# Editing a minibinder against a Dyadobacter DUF4160 protein

The target is a DUF4160 domain-containing protein from Dyadobacter.

Target sequence: MPKILEYFGIVFYFYSNDHLPIHVHVSYNEFETVFEIFFEEGKLKEVRLRDVPGIEALPAVQFKEARKVIEAYAEVIVNRWTDFFVLKKKVSIIKITKRL

Starting binder sequence: SIILNKFQDQFDIKMKEFQDQVDEKHKDEKNKKIVAAIKKKAMVGIVFIFQNAYDRMVKEGLDTEADLKAVIAEIEKKMEVQMIKAAKEILAQQ

Structure prediction before any mutation:
């Protein structure tokens, strides 16, 4: 399950399946939320949340920060999702060190 | 749902078939990095097409075999367009 982004302790990663809709798992400490990402004409249209059974959702602060990252890196996320699940390529983590 | 699961299966099948189609269409291209780039660009566009179709099926309650067939037929037409578009864009970047 590859990590794809990291932002000040918030980790973004793909789980081990290629089920639509496109989604990214976001964790901070013991908390985790799934972000489903939707596009219109190549641009981010909507982000929907899904709980992980048995795991508490991200706290409000980390949720807000995670949403900023997803909005800024949406194209990167989709390209890496496609690389990993469709093209069967390995992906490496991008550490985001600048505040968004 | 049973129909959304069949849609996911179709996604897997069509993505594999499409990659083979790109490889066949560009089989004489000696620079294989160009073929890989065309494939990647087209596949990203197709992932968006499948995702939008998935969202539509959920929102509109499309859950019959006839619905699935219609959605897949529409996607196939869009996939052909994406292959042509991706090739044109990549080749223009040489």

All structures and binding outcomes here come from predicting each complex and scoring its interface, not from measurement.

## Step 1: Q51->W

What happens when tryptophan replaces a glutamine in the binder's second helix? The variant is far inferior by the score, so the starting design remains the parent, the design that receives the next edit. Binder Q51 lies against target P21, I22 and F38 and hydrogen-bonds to the target backbone at I22 and I37. Tryptophan keeps only the P21 contact and makes neither bond. Its large, rigid ring probably cannot fit where the slim amide does.

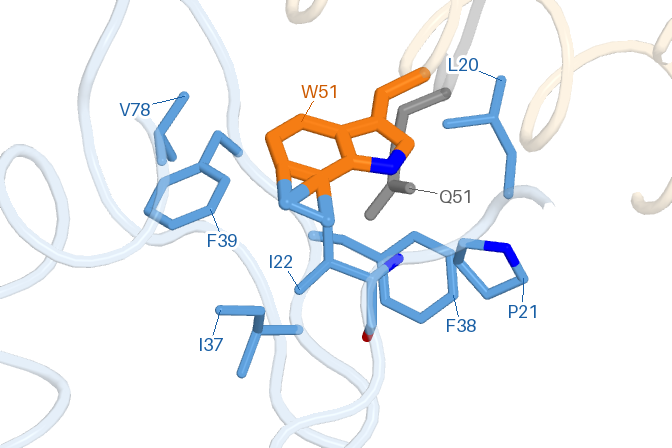
Q51->W near target P21, I22, I37 and F38, with the old side chain in gray, the new one in orange and target residues in blue. Throughout, dashed lines are the polar contacts of just the one model drawn; the description keeps to bonds found in a majority of the models.

## Step 2: F48->I

How does isoleucine fare in place of the phenylalanine one turn earlier? It is far superior by the score, and this design becomes the parent. Binder I48 keeps the ring's contacts with target F39 and V78, giving up the one with G42. Meanwhile binder V44 reaches target V78, and binder N52 gains a hydrogen bond to the backbone of target F39. A more compact hydrophobic side chain may let the surrounding helix settle against the target.

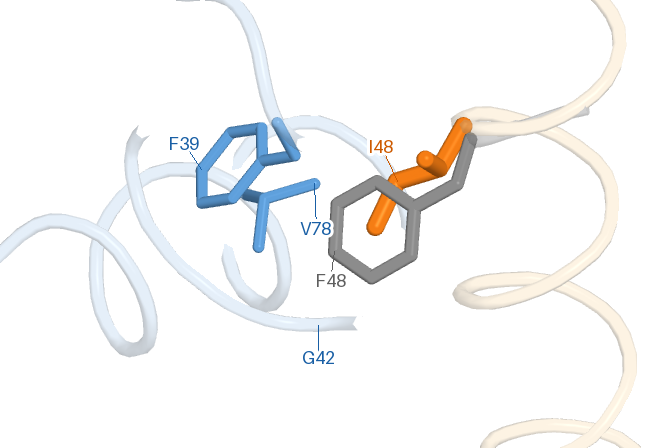
F48->I beside target F39, G42 and V78.

## Step 3: D55->Y

What if an aspartate late in helix 2 becomes tyrosine? By the score the result is inferior, and the edit is dropped. Binder D55 touches target F38 and forms a salt bridge with target R48. Tyrosine keeps F38, reaches target K45 and hydrogen-bonds to target E46, but the bridge is gone. Binder Q8, V44 and I48 also lose contacts, suggesting that the new interactions do not repay the lost charge pair and altered fit.

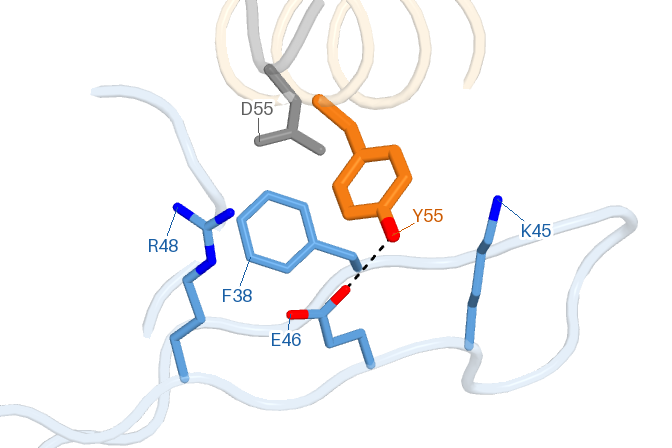
D55->Y among target F38, K45, E46 and R48.

## Step 4: Q51->N

Does it matter if the amide at binder position 51 is one carbon shorter? It does: asparagine is superior by the score and is carried forward. It touches the same target residues, P21, I22 and F38, and keeps the backbone hydrogen bonds to I22 and I37, so its own contacts do not explain the gain. The shorter reach may adjust how the binder sits, since binder F11 now meets target V86 and binder K59 forms a salt bridge with target E46.

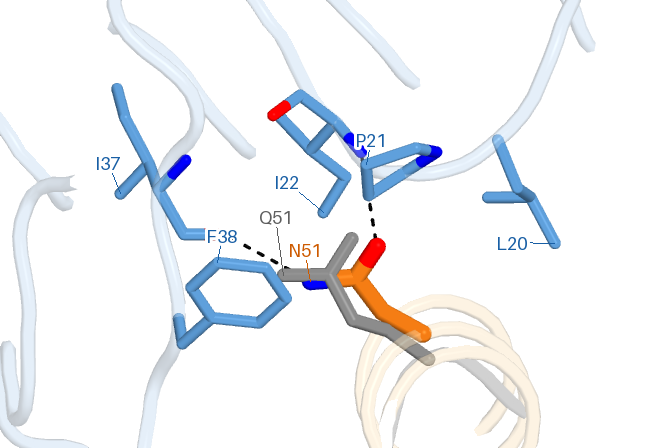
Q51->N with target P21, I22, I37 and F38.

## Step 5: Q8->L, K40->H and Y54->I

What comes of combining leucine in helix 1 with histidine and isoleucine in helix 2? The design is about level with the parent by the score, and none of the edits is kept. Binder L8 stays against target H19 and L20 but lacks glutamine's hydrogen bond to the L20 backbone. Binder H40 replaces the salt bridge to target D83 with a hydrogen bond, while binder I54 covers target L20 and P21 as tyrosine does. The set is tolerated, though individual effects could cancel.

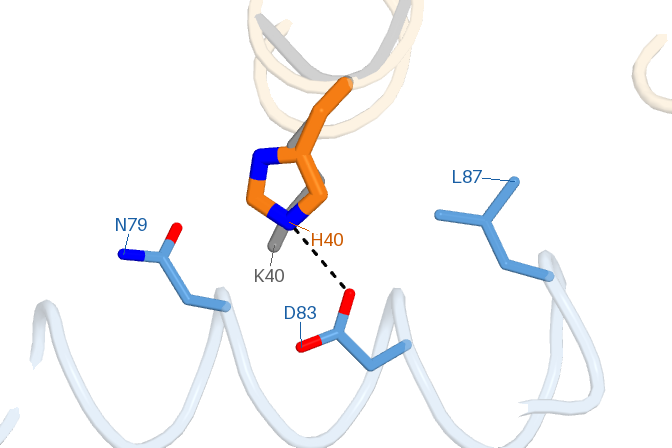
K40->H near target N79, D83 and L87.

## Step 6: M43->Q

How does helix 2 respond when a methionine becomes polar glutamine? The score is essentially unchanged, and the parent keeps methionine. Binder M43 rests on target V86 and L87, whereas glutamine only grazes target T82 and L87. These hydrophobic contacts from position 43 seem to add little to predicted binding.

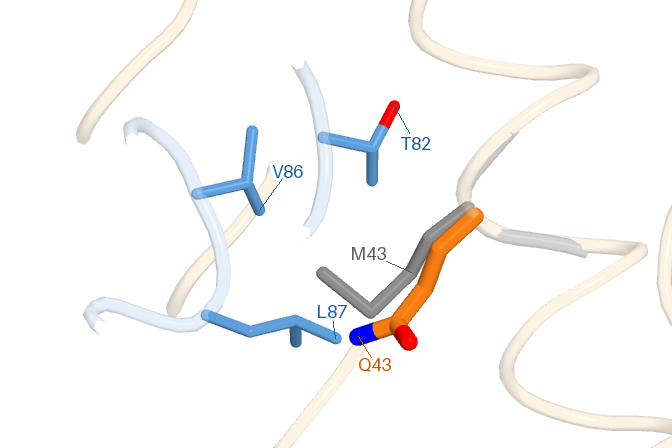
M43->Q beside target T82, V86 and L87.

## Step 7: V44->K

And if the neighboring valine becomes lysine? This variant is inferior by the score, so valine stays. Binder V44 nestles against target V78, N79 and T82. Lysine adds a salt bridge to target E75 and a hydrogen bond to N79, but it loses T82, and binder K40 loses its contact with N79. Confining a long, charged side chain where a small nonpolar one fits may cost more than the new bonds return.

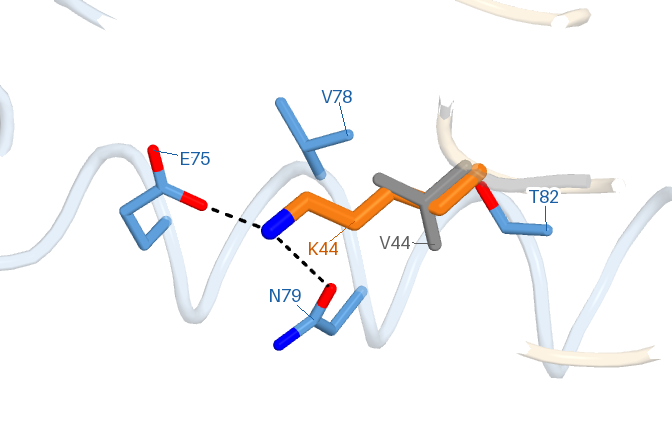
V44->K among target E75, V78, N79 and T82.

## Step 8: Q8->M, F11->Y and M79->A

What do two edits in helix 1 and one in helix 3 do together? The combination is superior by the score, and all three enter the parent. Binder M8 retains target H19 and L20 without the backbone hydrogen bond. Binder Y11 keeps target L20 but loses W81 and V86, and binder position 79 has no consistent target contact before or after. Elsewhere, binder K39 gains target L87 and binder K40 lies against target D83, while binder M43, V47 and N51 each shed a contact. These mixed changes do not explain the gain, and no single edit can be credited.

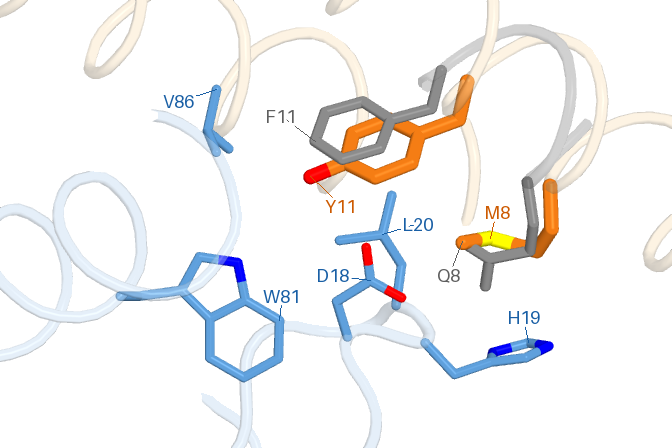
F11->Y and Q8->M with target H19, L20, W81 and V86.

## Step 9: K59->T

What is the effect of threonine in place of the lysine at the end of helix 2? The two are comparable by the score, and the parent stands. Binder K59 forms a salt bridge with target E46 but also sits near the positive target R48. Threonine merely brushes R48, and binder D55 is no longer close to the like-charged E46. Losing attraction and repulsion together plausibly leaves little net change.

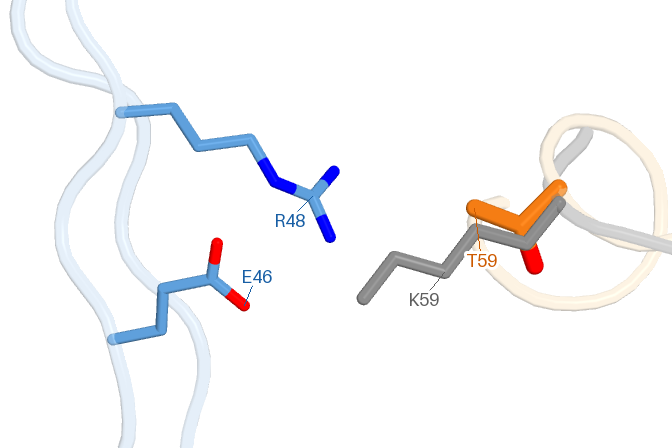
K59->T near target E46 and R48.

## Step 10: Y11->L

How does leucine compare with an aromatic ring at this helix 1 position? They roughly tie by the score, so tyrosine remains. Both contact target L20, which suggests that a nonpolar surface is enough here. Binder V47 gains target W81 and T82 while binder K59 loses its bridge to target E46, with no clear net effect.

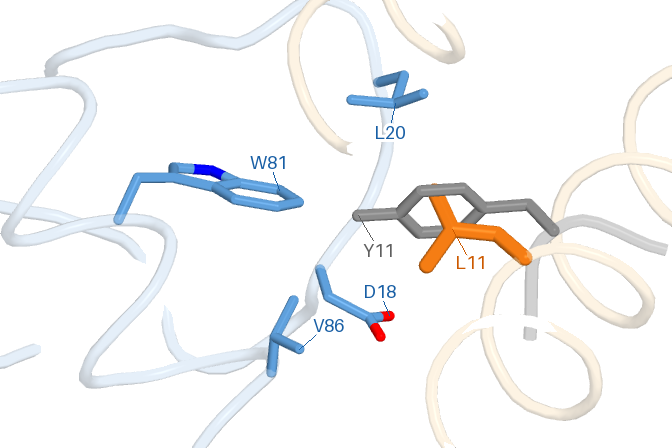
Y11->L with target D18, L20, W81 and V86.

## Step 11: N52->D

What follows when a helix 2 amide becomes an acid of similar size? The score hardly moves, and the edit is not kept. Binder N52 hydrogen-bonds to the backbone of target F39. Aspartate, whose charged side chain cannot donate a hydrogen bond, loses that link and makes only glancing contact with target K45. The bond appears dispensable in this parent.

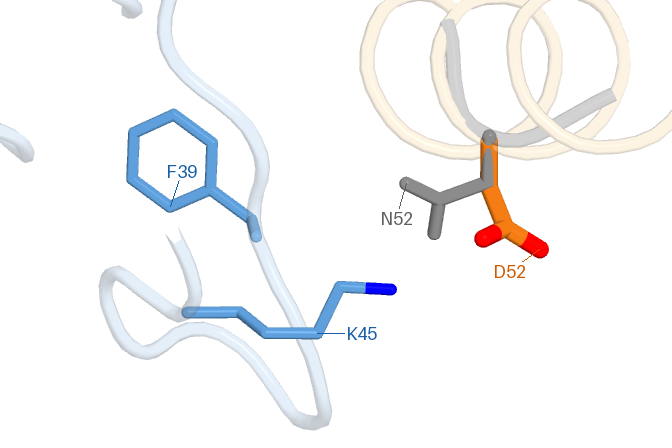
N52->D beside target F39 and K45.

## Step 12: F7->L

Does trading a phenylalanine for leucine early in helix 1 make a difference? Very little by the score, and phenylalanine stays. Binder F7 only skims target L20, and leucine has no lasting contact with the target. There is probably little to lose at this fringe of the interface.

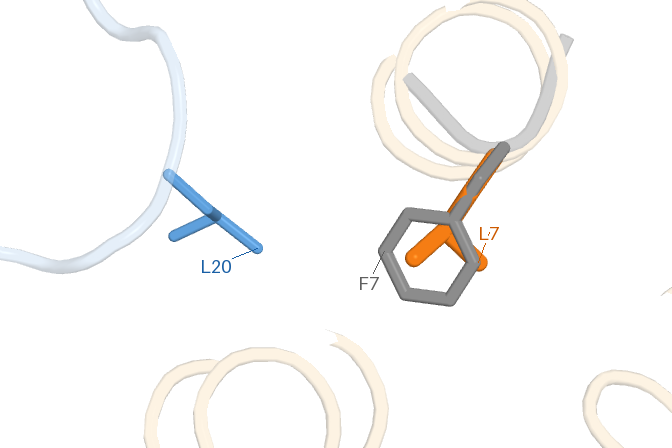
F7->L near target L20.

## Step 13: K40->R

What if one positive side chain replaces another in helix 2? Arginine is on a par with lysine by the score, leaving the parent as it is. Both lie along target N79, D83 and L87 and form a salt bridge with D83, so they seem to do the same job.

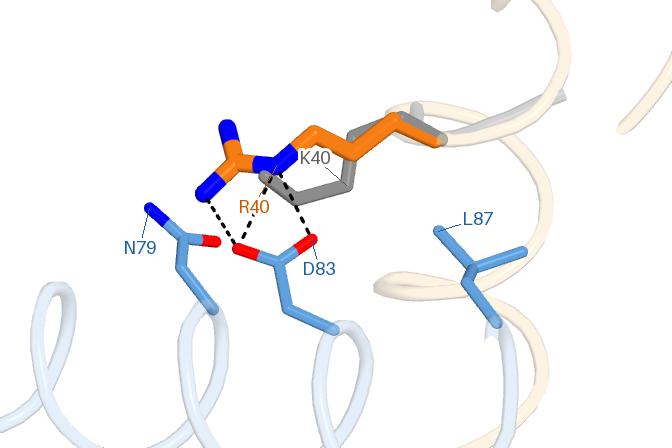
K40->R alongside target N79, D83 and L87.

## Step 14: F50->W

How does a larger ring fare at this helix 2 position? The result is about even by the score, and the edit is set aside. Either ring has only marginal contact with target L20. The extra bulk probably lies outside the closely fitted part of the interface.

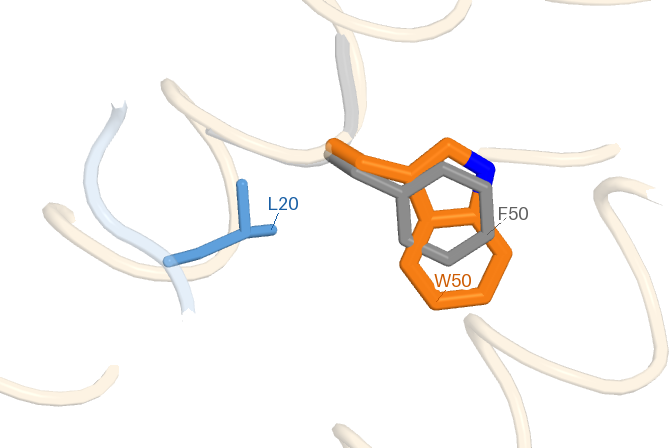
F50->W near target L20.

## Step 15: M8->N, Y11->F and K40->A

Where do asparagine and phenylalanine in helix 1, plus alanine in helix 2, leave the design? It is about equal to the parent by the score and does not replace it. Binder N8 keeps target H19 and L20 and restores a hydrogen bond to the L20 backbone, while binder F11 regains target W81. Binder A40 gives up target N79 and the D83 salt bridge, and scarcely reaches L87. Gains on one helix may offset losses on the other.

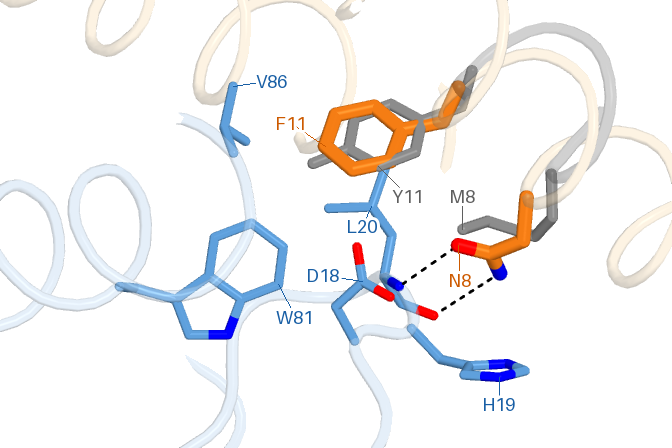
M8->N and Y11->F with target H19, L20, W81 and V86.

## Step 16: I48->W

What does tryptophan do in place of this helix 2 isoleucine? It proves inferior by the score, and isoleucine is retained. Both touch target F39 and V78, but with tryptophan, binder V44 loses target V78. That contact is also absent with phenylalanine at position 48, supporting the idea that an aromatic ring here holds the neighboring turn away from the target.

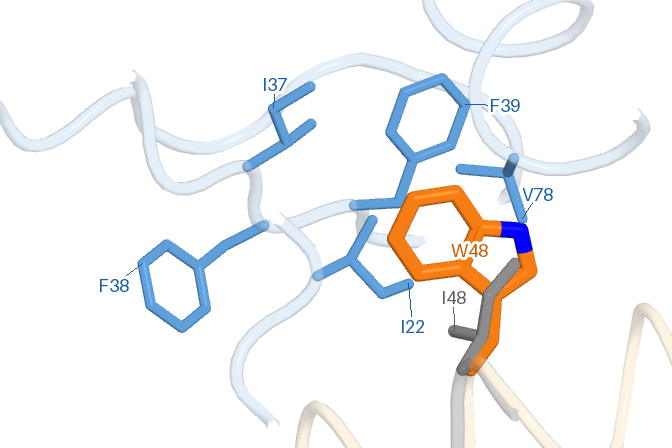
I48->W among target I22, F38, F39 and V78.

## What this target wants from a binder

The best design comes from step 8 and carries Q8->M, F11->Y, F48->I, Q51->N and M79->A. It is far superior to the start by the score, and its interface is predicted with confidence.

Final binder sequence: SIILNKFMDQYDIKMKEFQDQVDEKHKDEKNKKIVAAIKKKAMVGIVIIFNNAYDRMVKEGLDTEADLKAVIAEIEKKAEVQMIKAAKEILAQQ

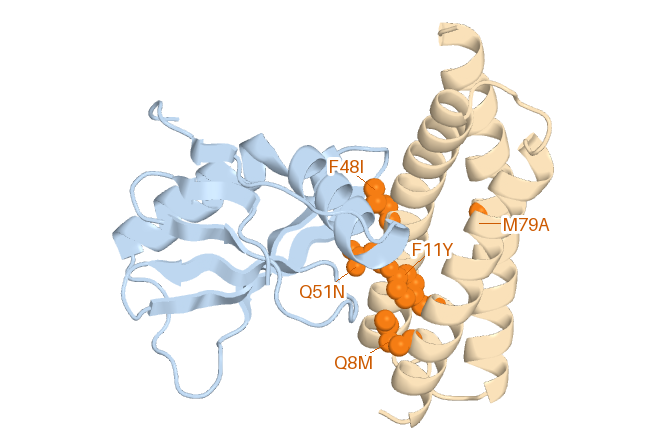
The whole final complex, with the target in pale blue, the binder in pale orange and side chains that differ from the start as orange spheres.

The predictions favor an interface carried by binder positions 44, 48, 51 and 55, along one face of helix 2. Compact, branched hydrophobic residues suit the first two: valine against target V78, N79 and T82, and isoleucine against target F39 and V78. Position 51 does best with a short amide that hydrogen-bonds to the target backbone at I22 and I37. At position 55, an aspartate paired with target R48 is preferred to tyrosine.

Around this core, binder positions 8, 11 and 54 cover the target's H19 to P21 loop and accept more than one kind of side chain. The substitutions tried at binder positions 7, 40, 43, 50, 52 and 59 leave predicted binding much the same. The predictions argue against aromatic bulk at binder positions 48, 51 and 55 and against lysine at 44, even where the larger residue makes new polar contacts.